The target is a bacterial FAS1 domain-containing protein.

Target sequence: MKKTLIALALTAGATFSAMAQDIVDTAVKAGNFKTLVAAVQAAGLVDTLKGPGPFTVFAPTDEAFAKIPKATLDGLLADKAALTKVLTYHVVPGKVMASDVKAGKVKTVQGQELTVSTSMGVMVDQSKVIATDVAASNGVIHAIDTVLMPK

Starting minibinder sequence: ESLRERRIRREAIRLIRRVLREEGQPSDVDIYYTWMRNSRGNRVLMIAVDREDPDLYEAHERAEELQRRYGVSIVLINEDGEDYEGYYRDEDR

All structures and effects described here are computed predictions, and none has been confirmed by experiment.

## Trial 1: Y57H + E61N

With the starting design as the parent, Y57H + E61N is predicted to impair binding. In the binder's second helix, Tyr57 rests against target Val28, Val37 and Gln41 and makes a backbone hydrogen bond to that glutamine, which binder Glu61 also hydrogen-bonds. The shorter replacements may not reach these partners, though the variant cannot be placed reliably on the target.

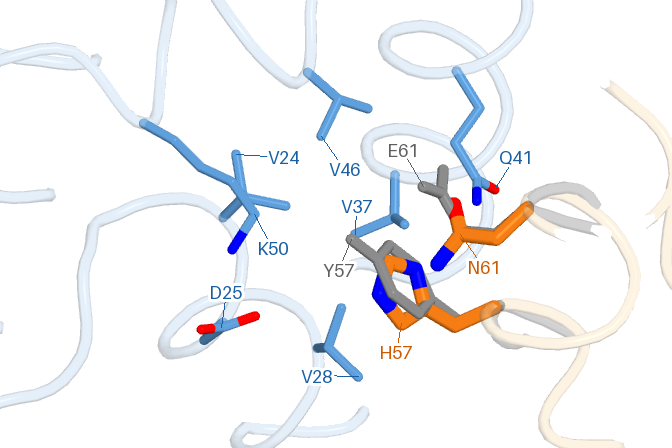
Y57H + E61N laid onto the parent's pose, with old side chains gray, new ones orange, and target residues, including Val28, Val37 and Gln41, blue. In every panel, a dashed line is a polar contact in that particular model; the text goes by what most predictions agree on, which may be fewer bonds.

## Trial 2: S39R + Y57L

S39R + Y57L is expected to hurt. The parent's loop residue Ser39 hydrogen-bonds to target Asp79, and arginine, despite its complementary charge, may be too long for that spot. Leucine keeps binder position 57 hydrophobic but lacks the broad ring. Neither explanation is firm, since the variant's pose is uncertain.

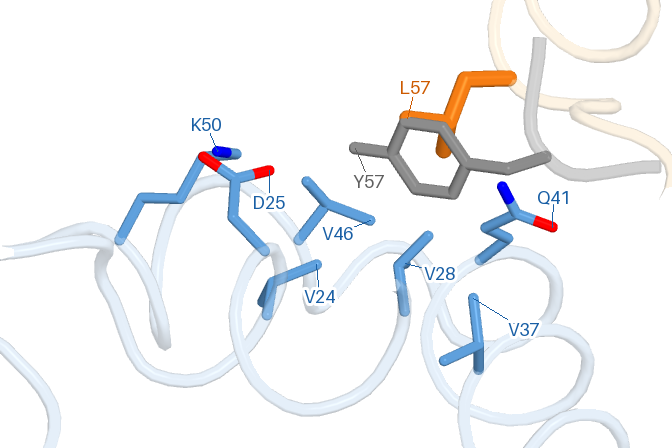
Y57L with target Val28, Val37 and Gln41.

## Trial 3: L76Y + Y87R

With L76Y + Y87R, the design is less likely to bind, by the model. Binder Leu76 only grazes target Ala38, while binder Tyr87 leans on target Lys70 and hydrogen-bonds to target Asp74. No dependable pose emerges, but the lysine could repel the arginine, or the new tyrosine could crowd its surroundings.

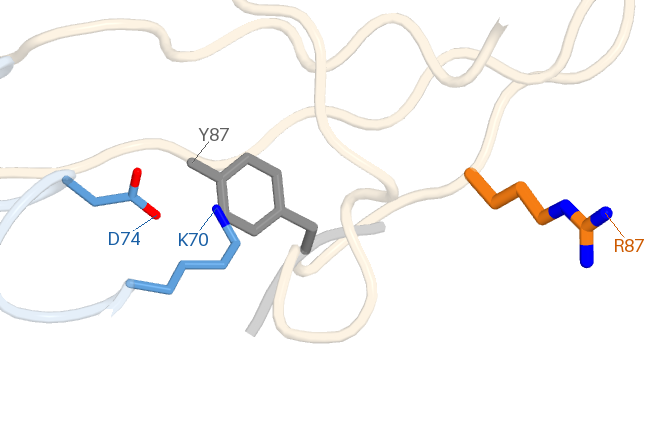
Y87R overlaid on the parent's pose, with target Lys70 and Asp74.

## Trial 4: M36R + V44I

The pair M36R + V44I is predicted to be deleterious. Binder strand residues Met36 and Val44 both cover target Ala78, and the methionine also touches target Asp74. Added charge and bulk may fit poorly around the alanine's methyl group, although the new contacts are unresolved.

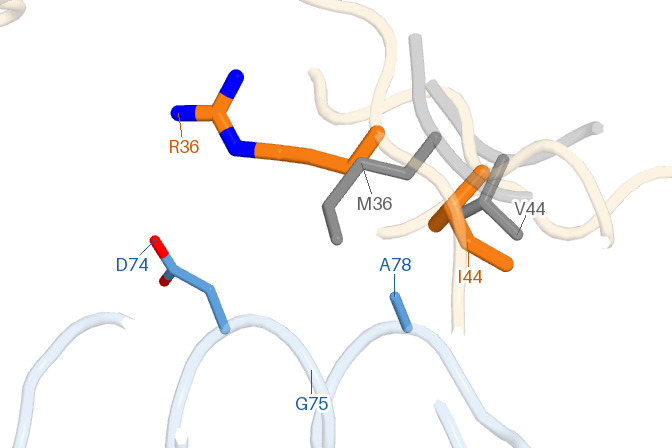
M36R + V44I with target Asp74, Gly75 and Ala78.

## Trial 5: S39D + V44L

For S39D + V44L, predicted affinity is lower. Aspartate brings a negative charge where the binder's serine hydrogen-bonds to target Asp79, so repulsion is plausible. Leucine also reshapes the side chain that meets target Ala78. The model gives no trustworthy arrangement, and either replacement could be responsible.

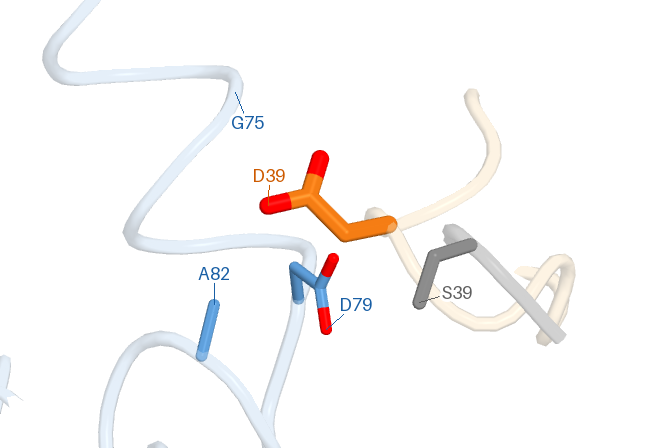
S39D laid onto the parent's pose, with target Gly75, Asp79 and Ala82.

## Trial 6: Y57S + L76I

Y57S + L76I is predicted to impair binding. Serine is probably too small and polar to cover target Val28 and Val37 as the tyrosine does. Isoleucine is a milder change at the marginal contact with target Ala38, but its share is unknown, as is the variant's placement.

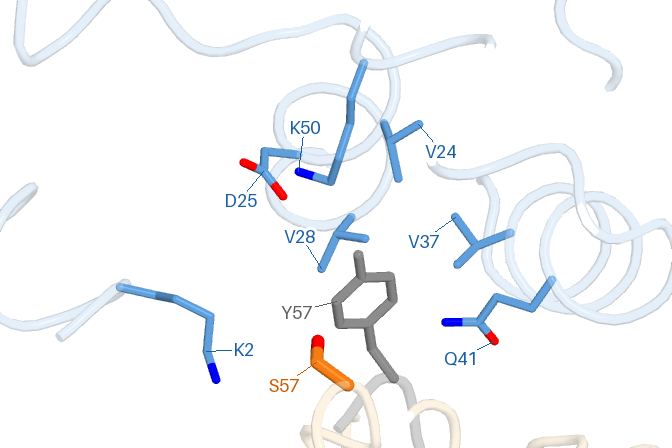
Y57S with target Val24, Val28, Val37 and Gln41.

## Trial 7: E61L + Y88L

Together, E61L + Y88L are expected to hurt. A leucine side chain cannot reproduce binder Glu61's hydrogen bond to target Gln41. Binder Tyr88 has no consistent contact with the target, so any effect there may come through the binder's own fold. How the variant docks is unclear.

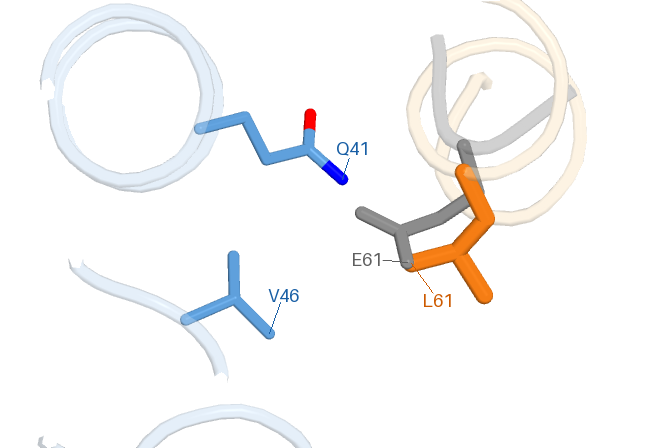
E61L with target Gln41 and Val46.

## Trial 8: H60I + A63I

H60I + A63I makes the design less likely to bind, by the model. In the parent, His60 sits against target Gln41, and binder Ala63 makes no lasting contact across the interface. Two branched side chains might disturb the second helix or its fit, though there is no reliable pose to check.

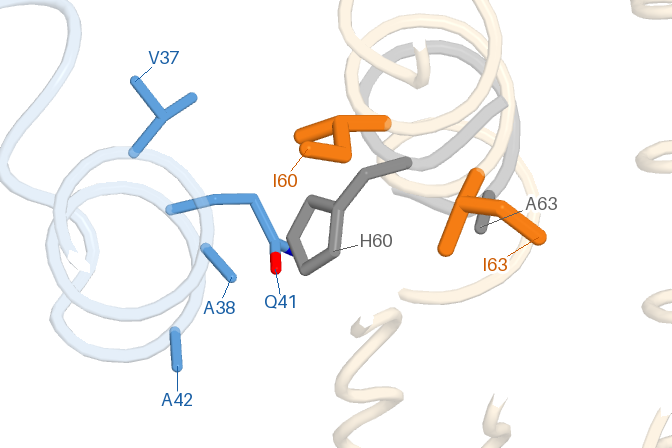
H60I + A63I with target Val37, Ala38, Gln41 and Ala42.

## Trial 9: M46V + H60Y

With M46V + H60Y, predicted affinity is lower. Binder Met46 reaches from the second strand to target Asp74 and Ala78, and valine may fall short of them. Tyrosine, meanwhile, enlarges the ring facing target Gln41. A gap in one place and crowding in another are possible, but the geometry is uncertain.

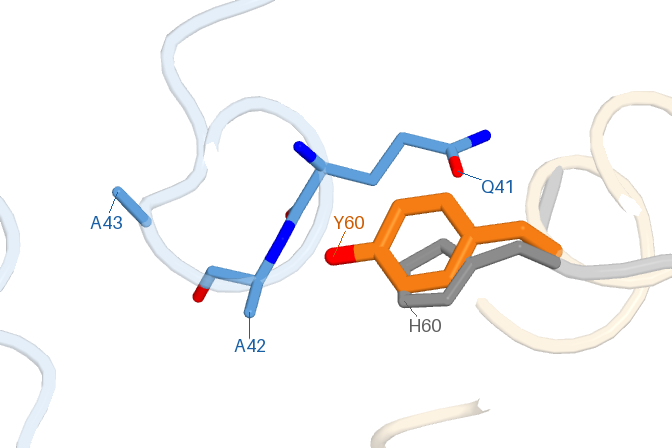
H60Y superimposed on the parent's pose, with target Gln41, Ala42 and Ala43.

## Trial 10: M46K + L76M

M46K + L76M is predicted to be deleterious. Lysine could in principle pair with target Asp74, but burying its charge beside target Ala78 may cost more than that returns. The second replacement alters a faint contact with target Ala38. Neither new side chain can be located with confidence.

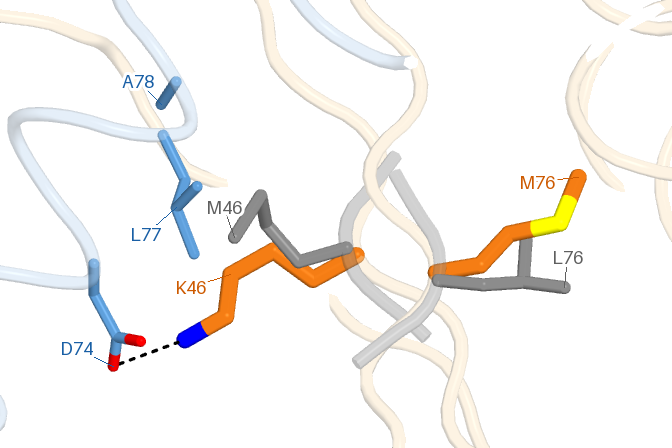
M46K + L76M with target Asp74, Leu77 and Ala78.

## Trial 11: Y57I + H60F

The combination Y57I + H60F is expected to hurt, so the starting design remains the parent. It removes the ring covering target Val28 and Val37 and puts a larger, nonpolar ring at the position facing target Gln41. The pose is unsettled, but the result suggests that hydrophobicity alone is not enough on this helix.

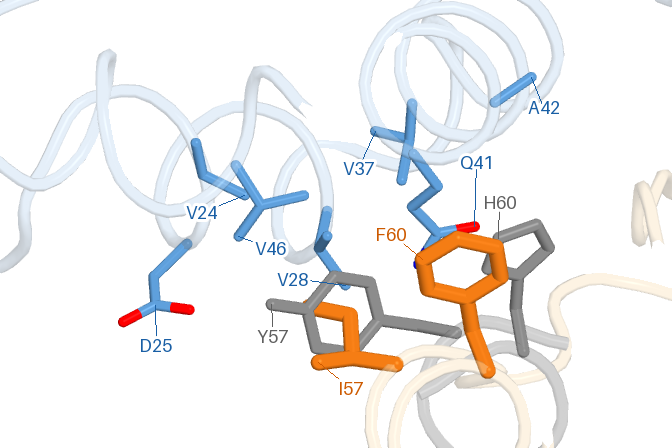
Y57I + H60F with target Val28, Val37, Gln41 and Ala42.

## Trial 12: E52D + H60G

E52D + H60G is predicted to improve binding greatly, and this variant becomes the parent. Binder position 52 has no persistent target contact with either acid, and Gly60 only brushes target Gln41, where the histidine rests in the old design. Elsewhere, binder Glu61 gains contact with target Val46, while binder Asp53 loses its salt bridge to target Lys34.

Removing the histidine may let the helix settle more comfortably against the target. That would fit the outcomes with isoleucine, tyrosine and phenylalanine at this position, although no variant separates H60G from E52D.

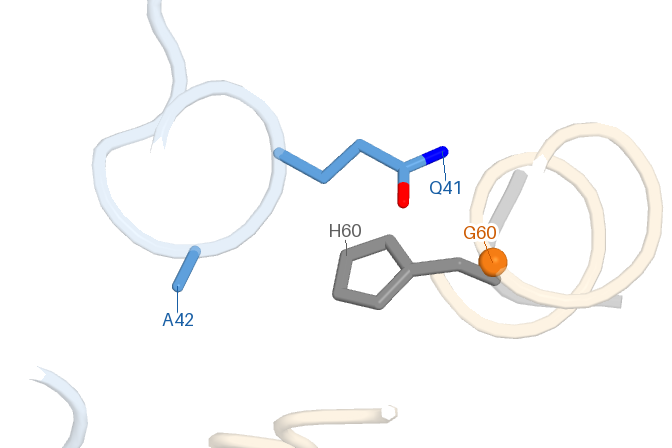
H60G with target Gln41 and Ala42.

## Trial 13: M36Y + E79R

M36Y + E79R is expected to help, and both replacements carry forward. Binder Tyr36 keeps the methionine's contacts with target Asp74 and Ala78 and adds target Gly75. Binder position 79 still touches target Lys70, but its salt bridge switches from that lysine to target Asp74. The starting design's Glu79 lies near this aspartate, so reversing the charge may relieve repulsion.

Binder Asn38 also gains packing and a hydrogen bond to the backbone at target Ala78, while binder Asp53 loses touch with target Lys34. Either replacement could account for the gain.

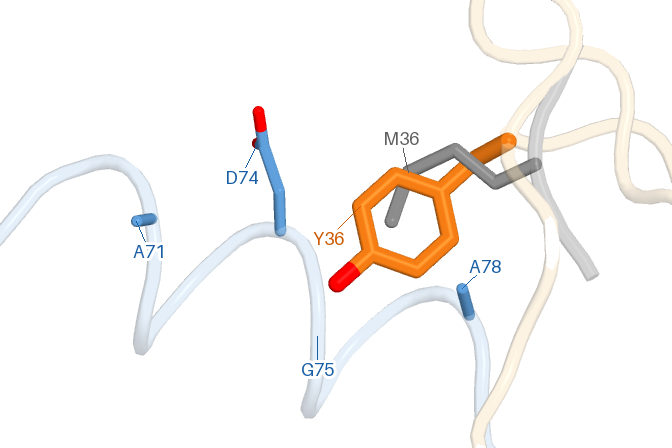
M36Y with target Asp74, Gly75 and Ala78.

## Trial 14: T34R + Y36M

After T34R + Y36M, predicted affinity is higher, making this the new parent. Binder Thr34 has no regular target partner, and Arg34 just skims target Asp74. The restored methionine meets target Asp74 and Ala78 but not Gly75, and binder Asn38 loses its hold on target Ala78.

These contacts do not explain the gain. Longer-range attraction between the arginine and target Asp74 is one possibility.

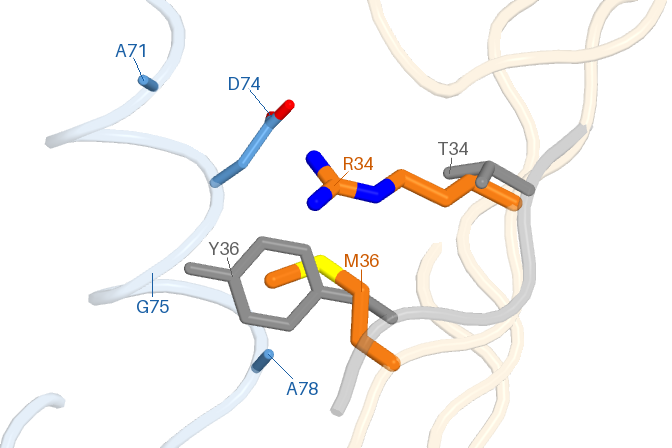
T34R + Y36M with target Ala71, Asp74, Gly75 and Ala78.

## Trial 15: D52F + Y87F

D52F + Y87F leaves the design far less likely to bind, by the model, and the parent stays. Binder Tyr87 touches and hydrogen-bonds to target Asp74, and phenylalanine lacks the hydroxyl for such a bond. Binder Asp52 lightly contacts target Lys34 in this parent, so replacing it removes a complementary charge and may expose a greasy ring. With no reliable pose, both explanations are tentative.

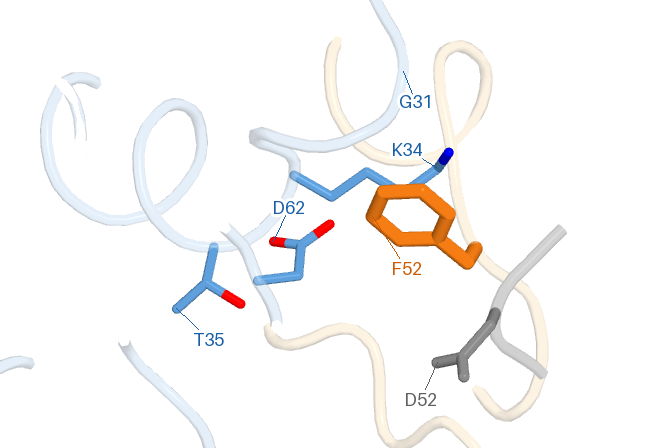
D52F laid onto the parent's pose, with target Gly31, Lys34 and Thr35.

## Trial 16: L56I + Y57E

L56I + Y57E is predicted to be strongly deleterious and is not kept. Binder position 56 grazes target Gln41 before and after. Binder Glu57 retains the backbone hydrogen bond to that glutamine, but loses the tyrosine's packing against target Val24, Val28, Val37 and Gln41 and brings a like charge near target Asp25. Binder Glu61 also loses its contacts with target Gln41 and Val46. Position 57 therefore looks the likelier cause.

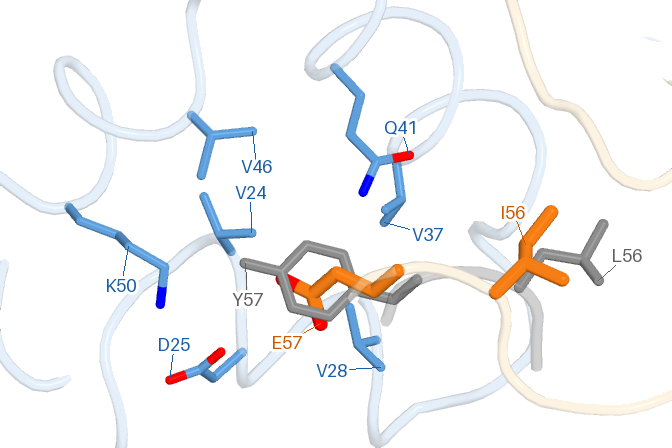
L56I + Y57E with target Val24, Asp25, Val28, Val37 and Gln41.

## What the target wants

The best design comes from trial 14. It carries T34R + E52D + H60G + E79R and has a confidently modelled interface, with far higher predicted affinity than the start.

Final sequence: ESLRERRIRREAIRLIRRVLREEGQPSDVDIYYRWMRNSRGNRVLMIAVDRDDPDLYEAGERAEELQRRYGVSIVLINRDGEDYEGYYRDEDR

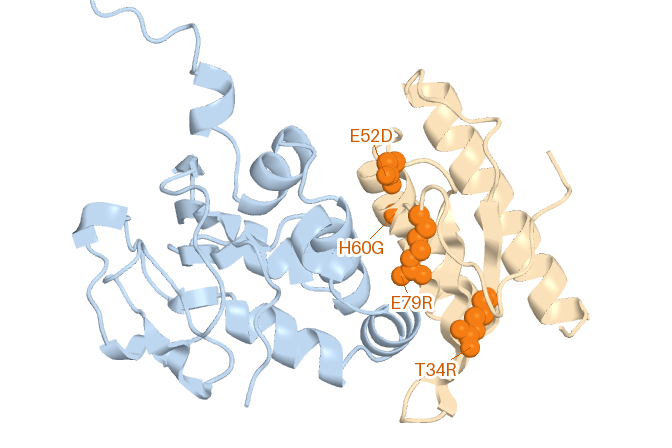
The final complex, with the target pale blue, the binder pale orange, and side chains that differ from the start as orange spheres.

Because replacements come in pairs, preferences at single positions are inferences. On the binder's second helix, the predictions favor tyrosine at 57 to cover target Val24, Val28 and Val37, glycine at 60, and glutamate at 61 to hydrogen-bond with target Gln41.

On the strands, they favor a nonpolar surface: binder Met36, Val44 and Met46 around target Ala78, and binder Met46, Val75 and Ile77 against target Leu77. Polar partners complete the interface. Binder Arg79 and Tyr87 engage target Asp74, with binder Arg34 nearby, while binder Glu82 pairs with target Lys70 and binder Ser39 hydrogen-bonds to target Asp79.

The predictions disfavor smaller or acidic side chains at binder position 57, bulk at 60, charges at 36 or 46, an acid at 39, and giving up the hydrogen bonds made by Glu61 and Tyr87.